# Minibinder trials against a putative archaeal PIN-domain nucleic acid-binding protein

Target sequence: MIVIDASAIAKYVLKEEHWEQVRDYLTAEPRSLDLALAEVSNAIWKHQVIYRKISSSEAKVLFKVLQKLGADVLILESFVGYLSGATEIAVKLGLDVVFIE

Starting binder: DIYRDHVYSLMYIMINRYRRKREELSEKGREALDRARAALEKFEKGEVSEEELREAFVEFFRSIGRDDFAAWIFA

Folding the sequences together gives this model.
Amino acid sequence: MIVIDASAIAKYVLKEEHWEQVRDYLTAEPRSLDLALAEVSNAIWKHQVIYRKISSSEAKVLFKVLQKLGADVLILESFVGYLSGATEIAVKLGLDVVFIE
Amino acid sequence: DIYRDHVYSLMYIMINRYRRKREELSEKGREALDRARAALEKFEKGEVSEEELREAFVEFFRSIGRDDFAAWIFA
């Protein structure tokens, strides 16, 4: 069982450093919190609006990618019901903290 | 193109997943999966065109009833 957090998902979606390692973890049906999708959505928005690193059309593509990940790639757990395993995997993958909006 | 890069990386993910679940596929699905995997390996070596790779992915996803992914490849 592999658990993946919002920072790792964002690395894949935004093609940041080590995104290929995250892609490979995604082949193994990783678990994540449903809250992580909101956190990654916020990261995409910041890259468009605050950092201006991506255009609005590029951001729309990335939101569609995130929706596909949530629907067909990730096994999502309820934030309230989540158990302890995510912390160990997040440490191994390079954790960005939950309050990154 | 960011869209194309993501289509291919998502297809990579899904192909490798169905490789692990090969026994859950129909006979036609398994044959199409094997062709898609071979096409991906050859594409990485430069031995098949991008169009040939896309066609193999489309054939696979249609064979398992996922026309939504097939449409993504050409969007």
């Amino acid at each position: 069982m592999i658990v993946i957090d919002a920072s790792a998902i964002a690395k894949y979606v935004l093609k940041e450093e080590h995104w290929e390692q995250v892609r490979d973890y995604l082949t193994a049906e990783p678990r994540s919190l449903d809250l992580a999708l909101a956190e990654v959505s916020n990261a995409i928005w910041k890259h468009q609006v605050i950092y201006r690193k991506i255009s609005s059309s590029e951001a729309k593509v990335l939101f569609k990618v995130l929706q596909k990940l949530g629907a067909d790639v990730l096994i999502l757990e309820s934030f309230v019901g989540y158990l302890s395993g995510a912390t160990e995997i997040a440490v191994k993958l390079g954790l960005d903290v939950v309050f990154i909006e | 193109d960011i869209y194309r890069d993501h289509v291919y990386s998502l297809m990579y993910i899904m192909i490798n997943r169905y490789r692990r679940k090969r026994e859950e596929l129909s006979e036609k699905g398994r044959e199409a999966l094997d062709r898609a995997r071979a096409a991906l390996e050859k594409f990485e070596k430069g031995e098949v065109s991008e169009e040939e790779l896309r066609e193999a992915f489309v054939e696979f996803f249609r064979s398992i009833g996922r026309d939504d992914f097939a449409a993504w490849i050409f969007a």

All structures and binding outcomes here were computed, and none was measured experimentally.

## Trial 1: His6→Tyr/Arg66→Asp

Once His6→Tyr/Arg66→Asp was introduced, the design became a weaker predicted binder. In the binder's first helix, Tyr6 kept histidine's hydrogen bond to the target's Val13 backbone but traded packing on target Tyr12 for Leu62. In a binder loop, Arg66 had formed a salt bridge with target Asp72. Asp66 paired with target Lys68 instead but stayed near Asp72, where repulsion may have contributed. The starting design remained the current lead.

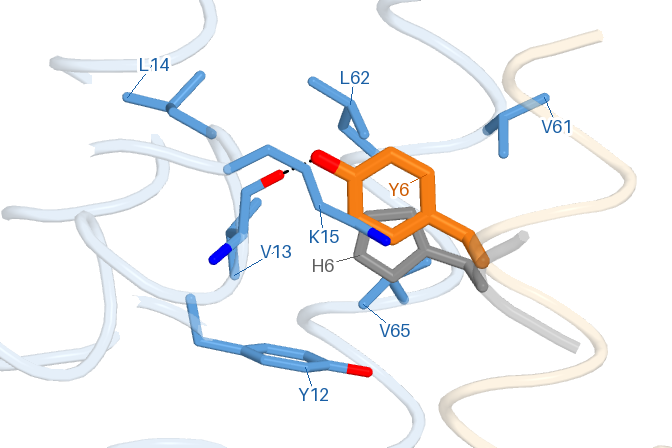
His6→Tyr near target Tyr12, Val13 and Leu62, with the old side chain gray, the new one orange and target residues blue. Here and below, any dashes link polar atoms that lie close in one sampled model; only those that persist from model to model count as bonds in the text.

## Trial 2: Leu10→Gln/Asn16→Asp

Predicted binding, given Leu10→Gln/Asn16→Asp, dropped. On the binder's first helix, Leu10 had grazed target Tyr12, Leu69 and Val73, while Asn16 had rested on target Thr27. The variant could not be placed confidently, so a mismatch between polar glutamine and that hydrophobic patch is only a possibility. Neither swap was kept.

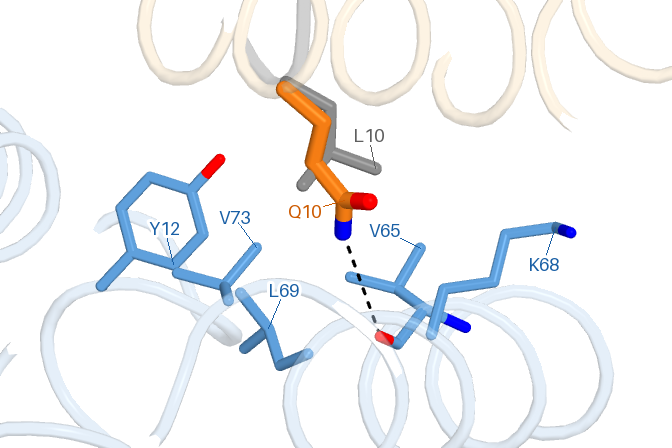
Leu10→Gln near target Tyr12, Leu69 and Val73.

## Trial 3: Ile2→Leu/Ser9→Glu

Ile2→Leu/Ser9→Glu made the binder engage the target better in the prediction. Near the binder's N-terminus, Leu2 retained target Val61 and exchanged Leu62 for Glu58. Glu9 kept serine's packing on target Trp19 but lost its hydrogen bond to target Tyr12. Glutamate might suit the nearby target Lys15 and Arg23, although this model showed no such salt bridge and its contacts did not clearly explain the gain. The variant became the current lead.

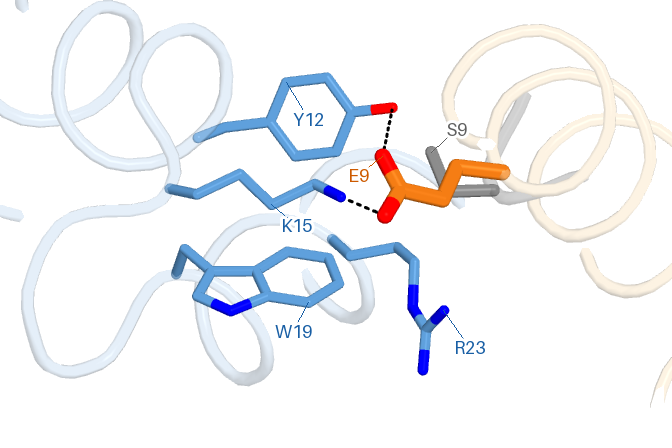
Ser9→Glu near target Tyr12, Lys15, Trp19 and Arg23.

## Trial 4: Glu9→Ala/Tyr12→Asn

With Glu9→Ala/Tyr12→Asn in place, the design became a much weaker predicted binder. Ala9 lost the packing on target Trp19 and only brushed target Tyr12. One helical turn along, the binder's own Tyr12 had lain against target Arg23, whereas Asn12 found no stable partner. Shortening both side chains probably left this patch poorly covered, and both swaps were discarded.

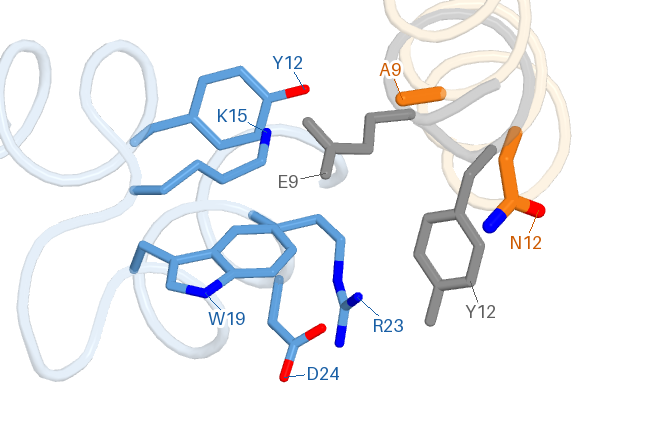
Glu9→Ala/Tyr12→Asn near target Tyr12, Trp19 and Arg23.

## Trial 5: Arg17→Ile/Phe57→Val

Modelled binding rose with Arg17→Ile/Phe57→Val. Binder Arg17 had hydrogen-bonded to the backbone of target Leu26, Thr27 and Val73. Ile17 gave up those bonds and packed against target Thr27, Glu29 and Val73, suggesting that a compact hydrophobic group could serve here. Position 57, in the binder's third helix, had no consistent target contact before or after, though an indirect effect remained possible. Both swaps entered the current lead.

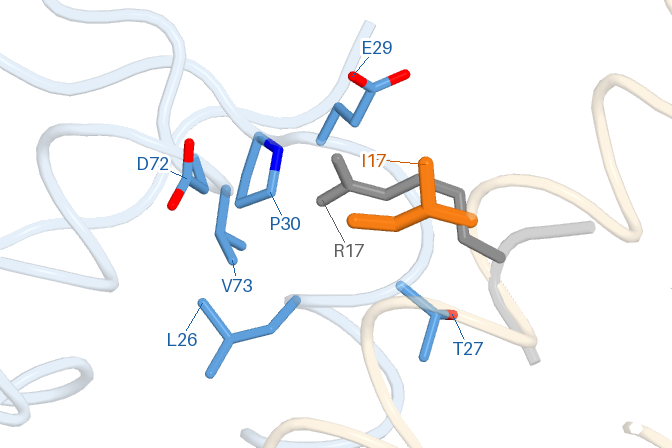
Arg17→Ile near target Thr27, Glu29 and Val73.

## Trial 6: Leu10→Met/Ile17→Asn

Leu10→Met/Ile17→Asn was predicted to make the design bind far worse. Met10 extended leucine's contact with target Lys68 to Leu69 and Val73. Asn17 hydrogen-bonded to the target backbone at Leu26 and Glu29 but no longer packed on Glu29 or Val73, and binder Lys21 lost its salt bridge to target Glu29. The new polar bonds may not have repaid the cost of shedding water. The current lead stood.

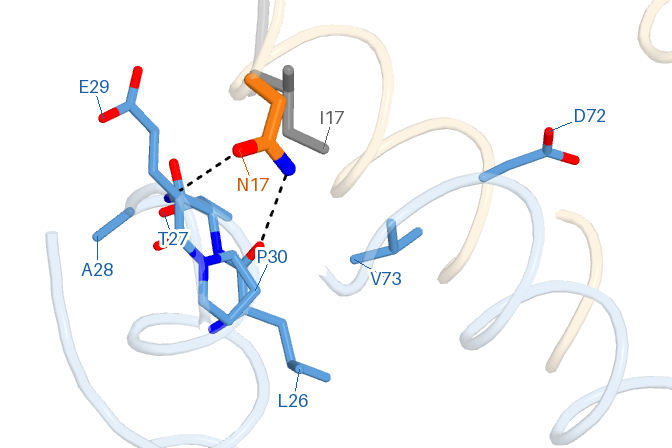
Ile17→Asn near target Leu26, Thr27 and Glu29.

## Trial 7: His6→Tyr/Phe43→His

Once His6→Tyr/Phe43→His was introduced, the binder was expected to hold the target less tightly. His6 had packed on target Leu62 and Val65. Tyr6 also reached target Tyr12 and Lys15, hydrogen-bonding to Lys15 and the Val13 backbone. These additions did not explain the decline. Position 43, in the binder's second helix, made no lasting target contact as either residue, but histidine might have disturbed the fold. Neither swap was retained.

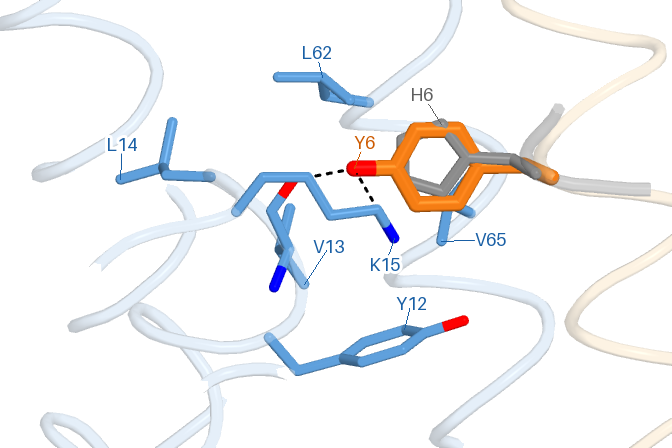
His6→Tyr near target Val13, Lys15, Leu62 and Val65.

## Trial 8: Glu9→Phe/Tyr12→Phe

Computed binding, given Glu9→Phe/Tyr12→Phe, fell sharply. In the current lead's model, binder Glu9 formed a salt bridge with target Arg23, and binder Tyr12 hydrogen-bonded to target Asp24. Phenylalanine can supply neither interaction, a plausible cost, but no reliable binding position emerged to check this. The pair was rejected.

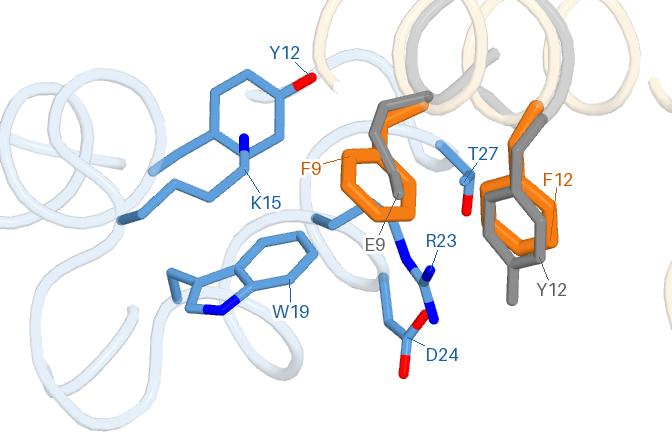
Glu9→Phe/Tyr12→Phe near target Trp19, Arg23 and Asp24.

## Trial 9: Ile13→Val/Arg20→Ala

Ile13→Val/Arg20→Ala made predicted binding much worse. Midway along the binder's first helix, Ile13 had nestled among target Tyr12, Arg23, Leu26 and Val73. Binder Arg20 had hydrogen-bonded to target Thr27 and touched Ala28. Smaller side chains could have loosened either anchor, though the variant's placement was too uncertain to tell. The current lead was unchanged.

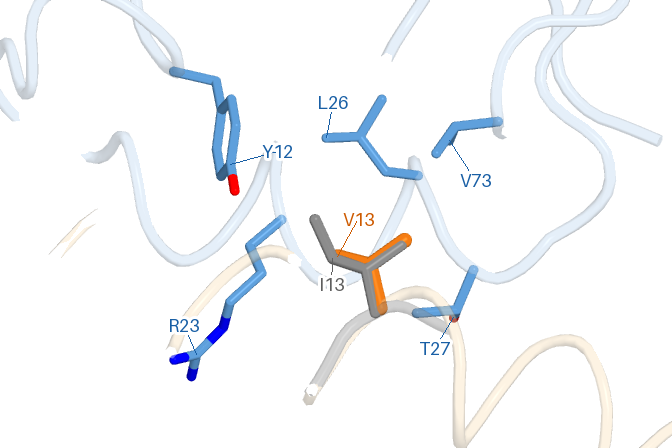
Ile13→Val near target Tyr12, Arg23, Leu26 and Val73.

## Trial 10: Glu9→Leu/Ile13→Leu

With Glu9→Leu/Ile13→Leu, the design became a far weaker binder in the model. Leu9 kept target Trp19 but lost the salt bridge to Arg23. Leu13 still touched target Arg23 and Leu26, but not Tyr12 or Val73. Because leucine and isoleucine are isomers, branching may have mattered at position 13, although the lost charge could equally explain the result. Both swaps were dropped.

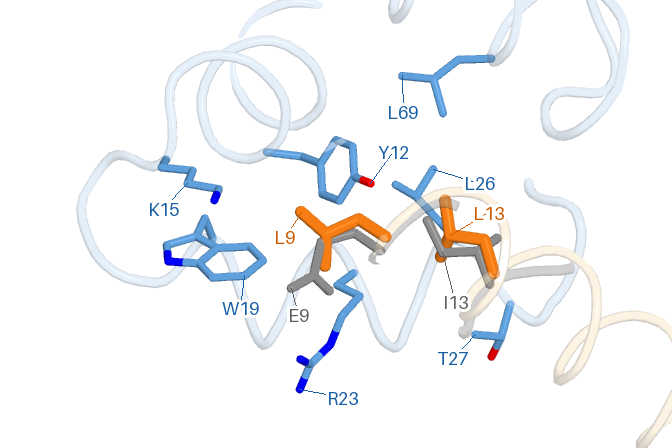
Glu9→Leu/Ile13→Leu near target Tyr12, Trp19, Arg23 and Leu26.

## Trial 11: His6→Arg/Lys21→Arg

Predicted binding stayed about level with His6→Arg/Lys21→Arg. Arg6 kept histidine's packing on target Leu62 and Val65 and added a hydrogen bond to the Val13 backbone, but brought positive charge close to target Lys15. Binder Asp5 and Glu9 gained salt bridges to that lysine, perhaps offsetting the repulsion. Arg21 preserved the salt bridge to target Glu29. The current lead was not replaced.

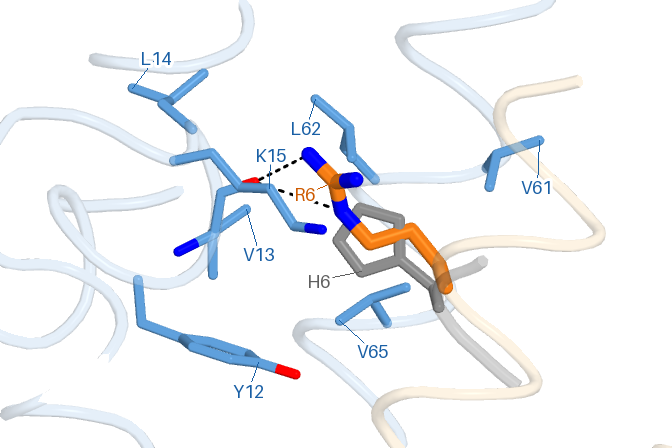
His6→Arg near target Val13, Lys15, Leu62 and Val65.

## Trial 12: His6→Trp/Arg20→Tyr

His6→Trp/Arg20→Tyr was predicted to make the design bind much less well. Trp6 spread beyond histidine's contacts onto target Tyr12, Val13 and Lys15. Tyr20 still touched target Thr27 but lacked arginine's hydrogen bonds to it, and binder Ile17 and Lys21 both lost contact with target Glu29. Loosening at this end of the helix may have outweighed the larger ring's reach. Neither swap was adopted.

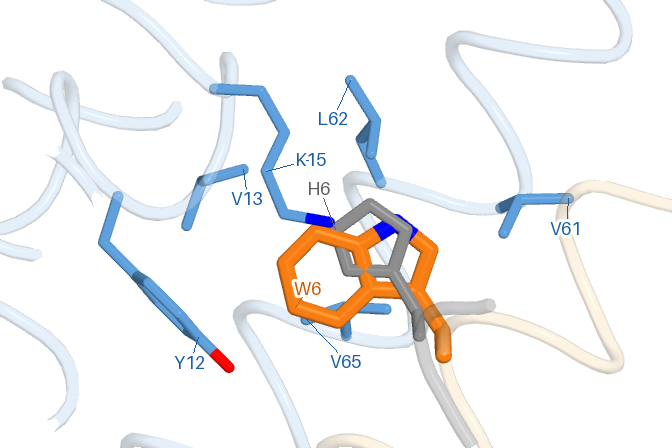
His6→Trp near target Tyr12, Val13, Lys15 and Leu62.

## Trial 13: Ile17→Asn/Trp72→Asp

Once Ile17→Asn/Trp72→Asp was introduced, the design became a much weaker predicted binder. Asn17 again replaced packing on target Glu29 and Val73 with backbone hydrogen bonds. In the binder's fourth helix, Trp72 had lain against target Lys68, and Asp72 formed a salt bridge with it instead. Both swaps traded nonpolar surface for polar contacts, apparently a poor exchange, and were discarded.

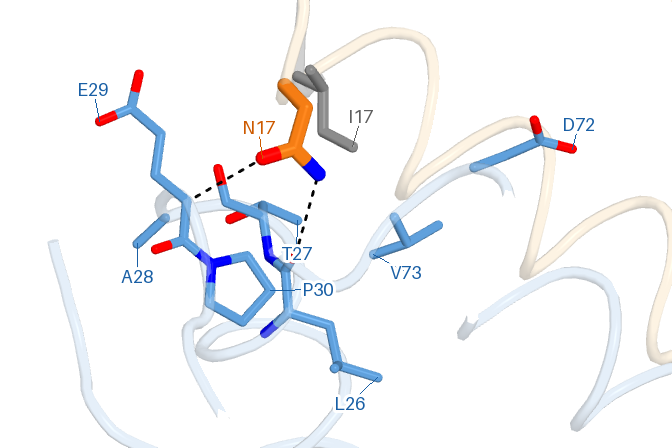
Ile17→Asn near target Leu26, Glu29 and Val73.

## Trial 14: Leu10→Ile/Tyr12→Glu

Modelled binding, given Leu10→Ile/Tyr12→Glu, rose. Ile10 broadened leucine's contact with target Lys68 to include the hydrophobic Val65 and Leu69. Binder Glu12 had no persistent partner, giving up tyrosine's contacts with target Arg23 and Asp24. Meanwhile, binder Glu9 moved its salt bridge from target Arg23 to Lys15 and hydrogen-bonded to target Tyr12. Either the fuller packing or this rearrangement could have helped. The variant became the current lead.

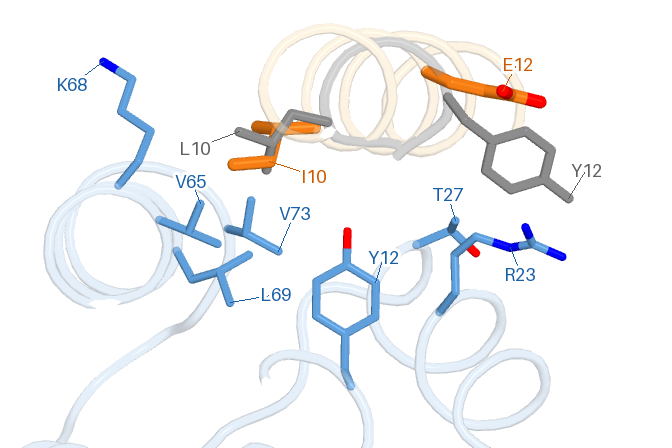
Leu10→Ile/Tyr12→Glu near target Arg23, Val65, Lys68 and Leu69.

## Trial 15: His6→Tyr/Ile10→Leu

His6→Tyr/Ile10→Leu made no appreciable difference to predicted binding. Tyr6 added packing on target Tyr12 and Lys15 and a hydrogen bond to the Val13 backbone, while Leu10 lost target Val65. The effects may have cancelled, or both may have been small. The current lead kept His6 and Ile10.

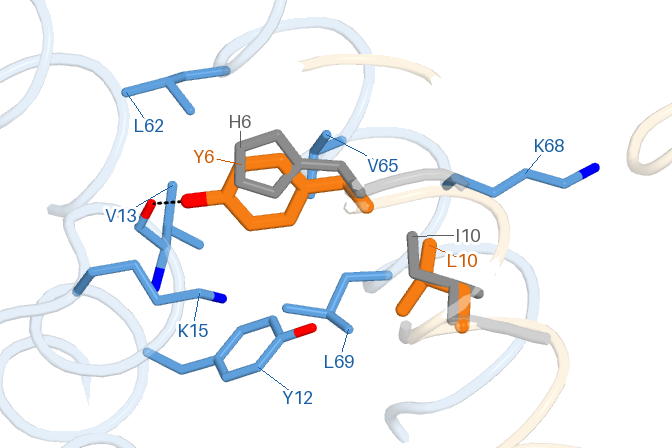
His6→Tyr/Ile10→Leu near target Lys15, Val65, Lys68 and Leu69.

## Trial 16: Ile13→Phe/Arg66→Gly

With Ile13→Phe/Arg66→Gly in place, the binder was expected to bind far more weakly. Phe13 retained isoleucine's partners except target Thr27, and Gly66 forfeited the salt bridge to target Asp72. The binder shifted on the target, and its Leu2 lost target Glu58 and Val61. The bulky ring may have displaced the helix, or glycine may have loosened the loop. The pair was rejected.

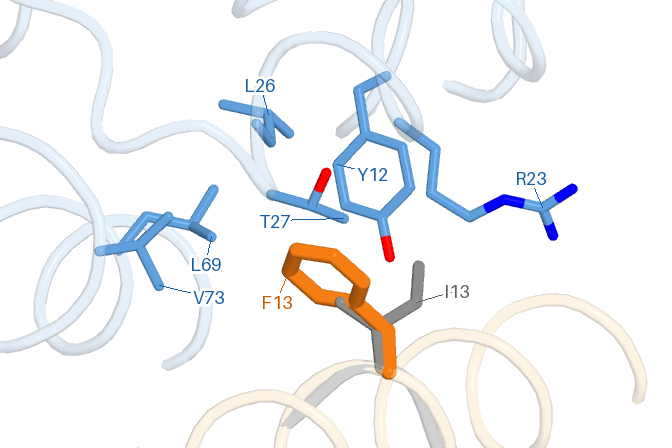
Ile13→Phe near target Tyr12, Leu26 and Thr27, with the old binder superimposed on the new pose.

## Trial 17: Glu9→Tyr/Ile17→Val

Computed binding dropped steeply with Glu9→Tyr/Ile17→Val. Tyr9 merely packed on target Lys15, losing glutamate's salt bridge to it, the hydrogen bond to target Tyr12 and the contact with Trp19. Val17 touched target Thr27 and Glu29 just as isoleucine had, making position 9 the likelier cause. Neither swap was carried forward.

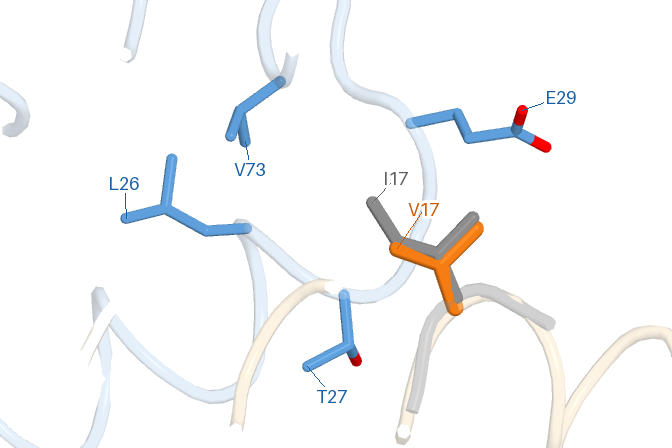
Ile17→Val near target Thr27 and Glu29.

## Trial 18: Ile10→Val/Lys21→Ala

Ile10→Val/Lys21→Ala made the design bind far worse in the prediction. Binder Ile10 had covered target Val65, Lys68 and Leu69, and binder Lys21 had paired with target Glu29. Valine offers less packing surface and alanine no charge, but without a trustworthy model of the complex neither explanation could be confirmed. The current lead stood.

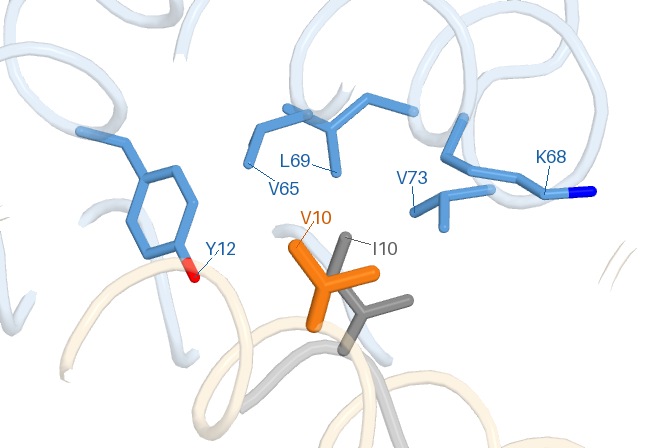
Ile10→Val near target Val65, Lys68 and Leu69.

## Final design and the target's preferences

The best design came from trial 14 and carried Ile2→Leu/Ser9→Glu/Leu10→Ile/Tyr12→Glu/Arg17→Ile/Phe57→Val. Its interface was modelled confidently, and it was predicted to bind far better than the starting design.

Final binder: DLYRDHVYEIMEIMINIYRRKREELSEKGREALDRARAALEKFEKGEVSEEELREAVVEFFRSIGRDDFAAWIFA

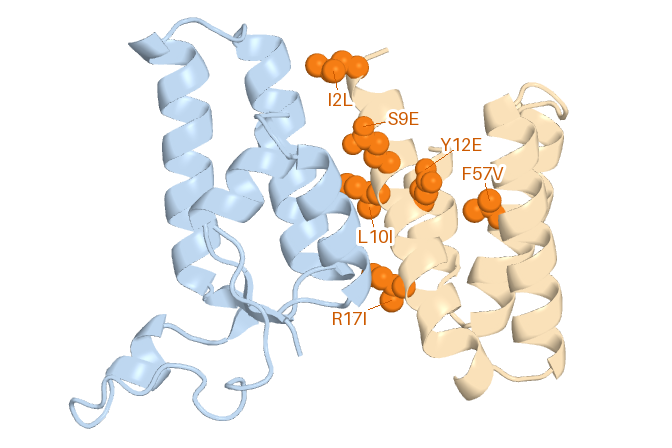
The final complex, with the target pale blue, the binder pale orange and side chains that differ from the start as orange spheres.

Because swaps came in pairs, preferences at individual positions remained inferences. The predictions favored aliphatic side chains along the binder's first helix: Ile13 against target Tyr12, Leu26 and Val73, Ile17 against target Thr27 and Glu29, and isoleucine or perhaps leucine at position 10 beside target Lys68 and Leu69. Leu2, Tyr3 and His6 covered the target helix around Val61, and larger residues at position 6 brought no evident gain.

Around this packing, the predictions favored binder Glu9 near target Lys15 and Arg23, Arg20 hydrogen-bonded to target Thr27, and a positive charge at position 21 facing target Glu29. Binder Arg66 paired with target Asp72, while Phe69 and Trp72 lay against target Lys68. The swaps to avoid, judging from the pairs with the largest predicted losses, were alanine or bulky hydrophobic residues at position 9, any tested replacement of Ile13 or Arg20, and asparagine at position 17.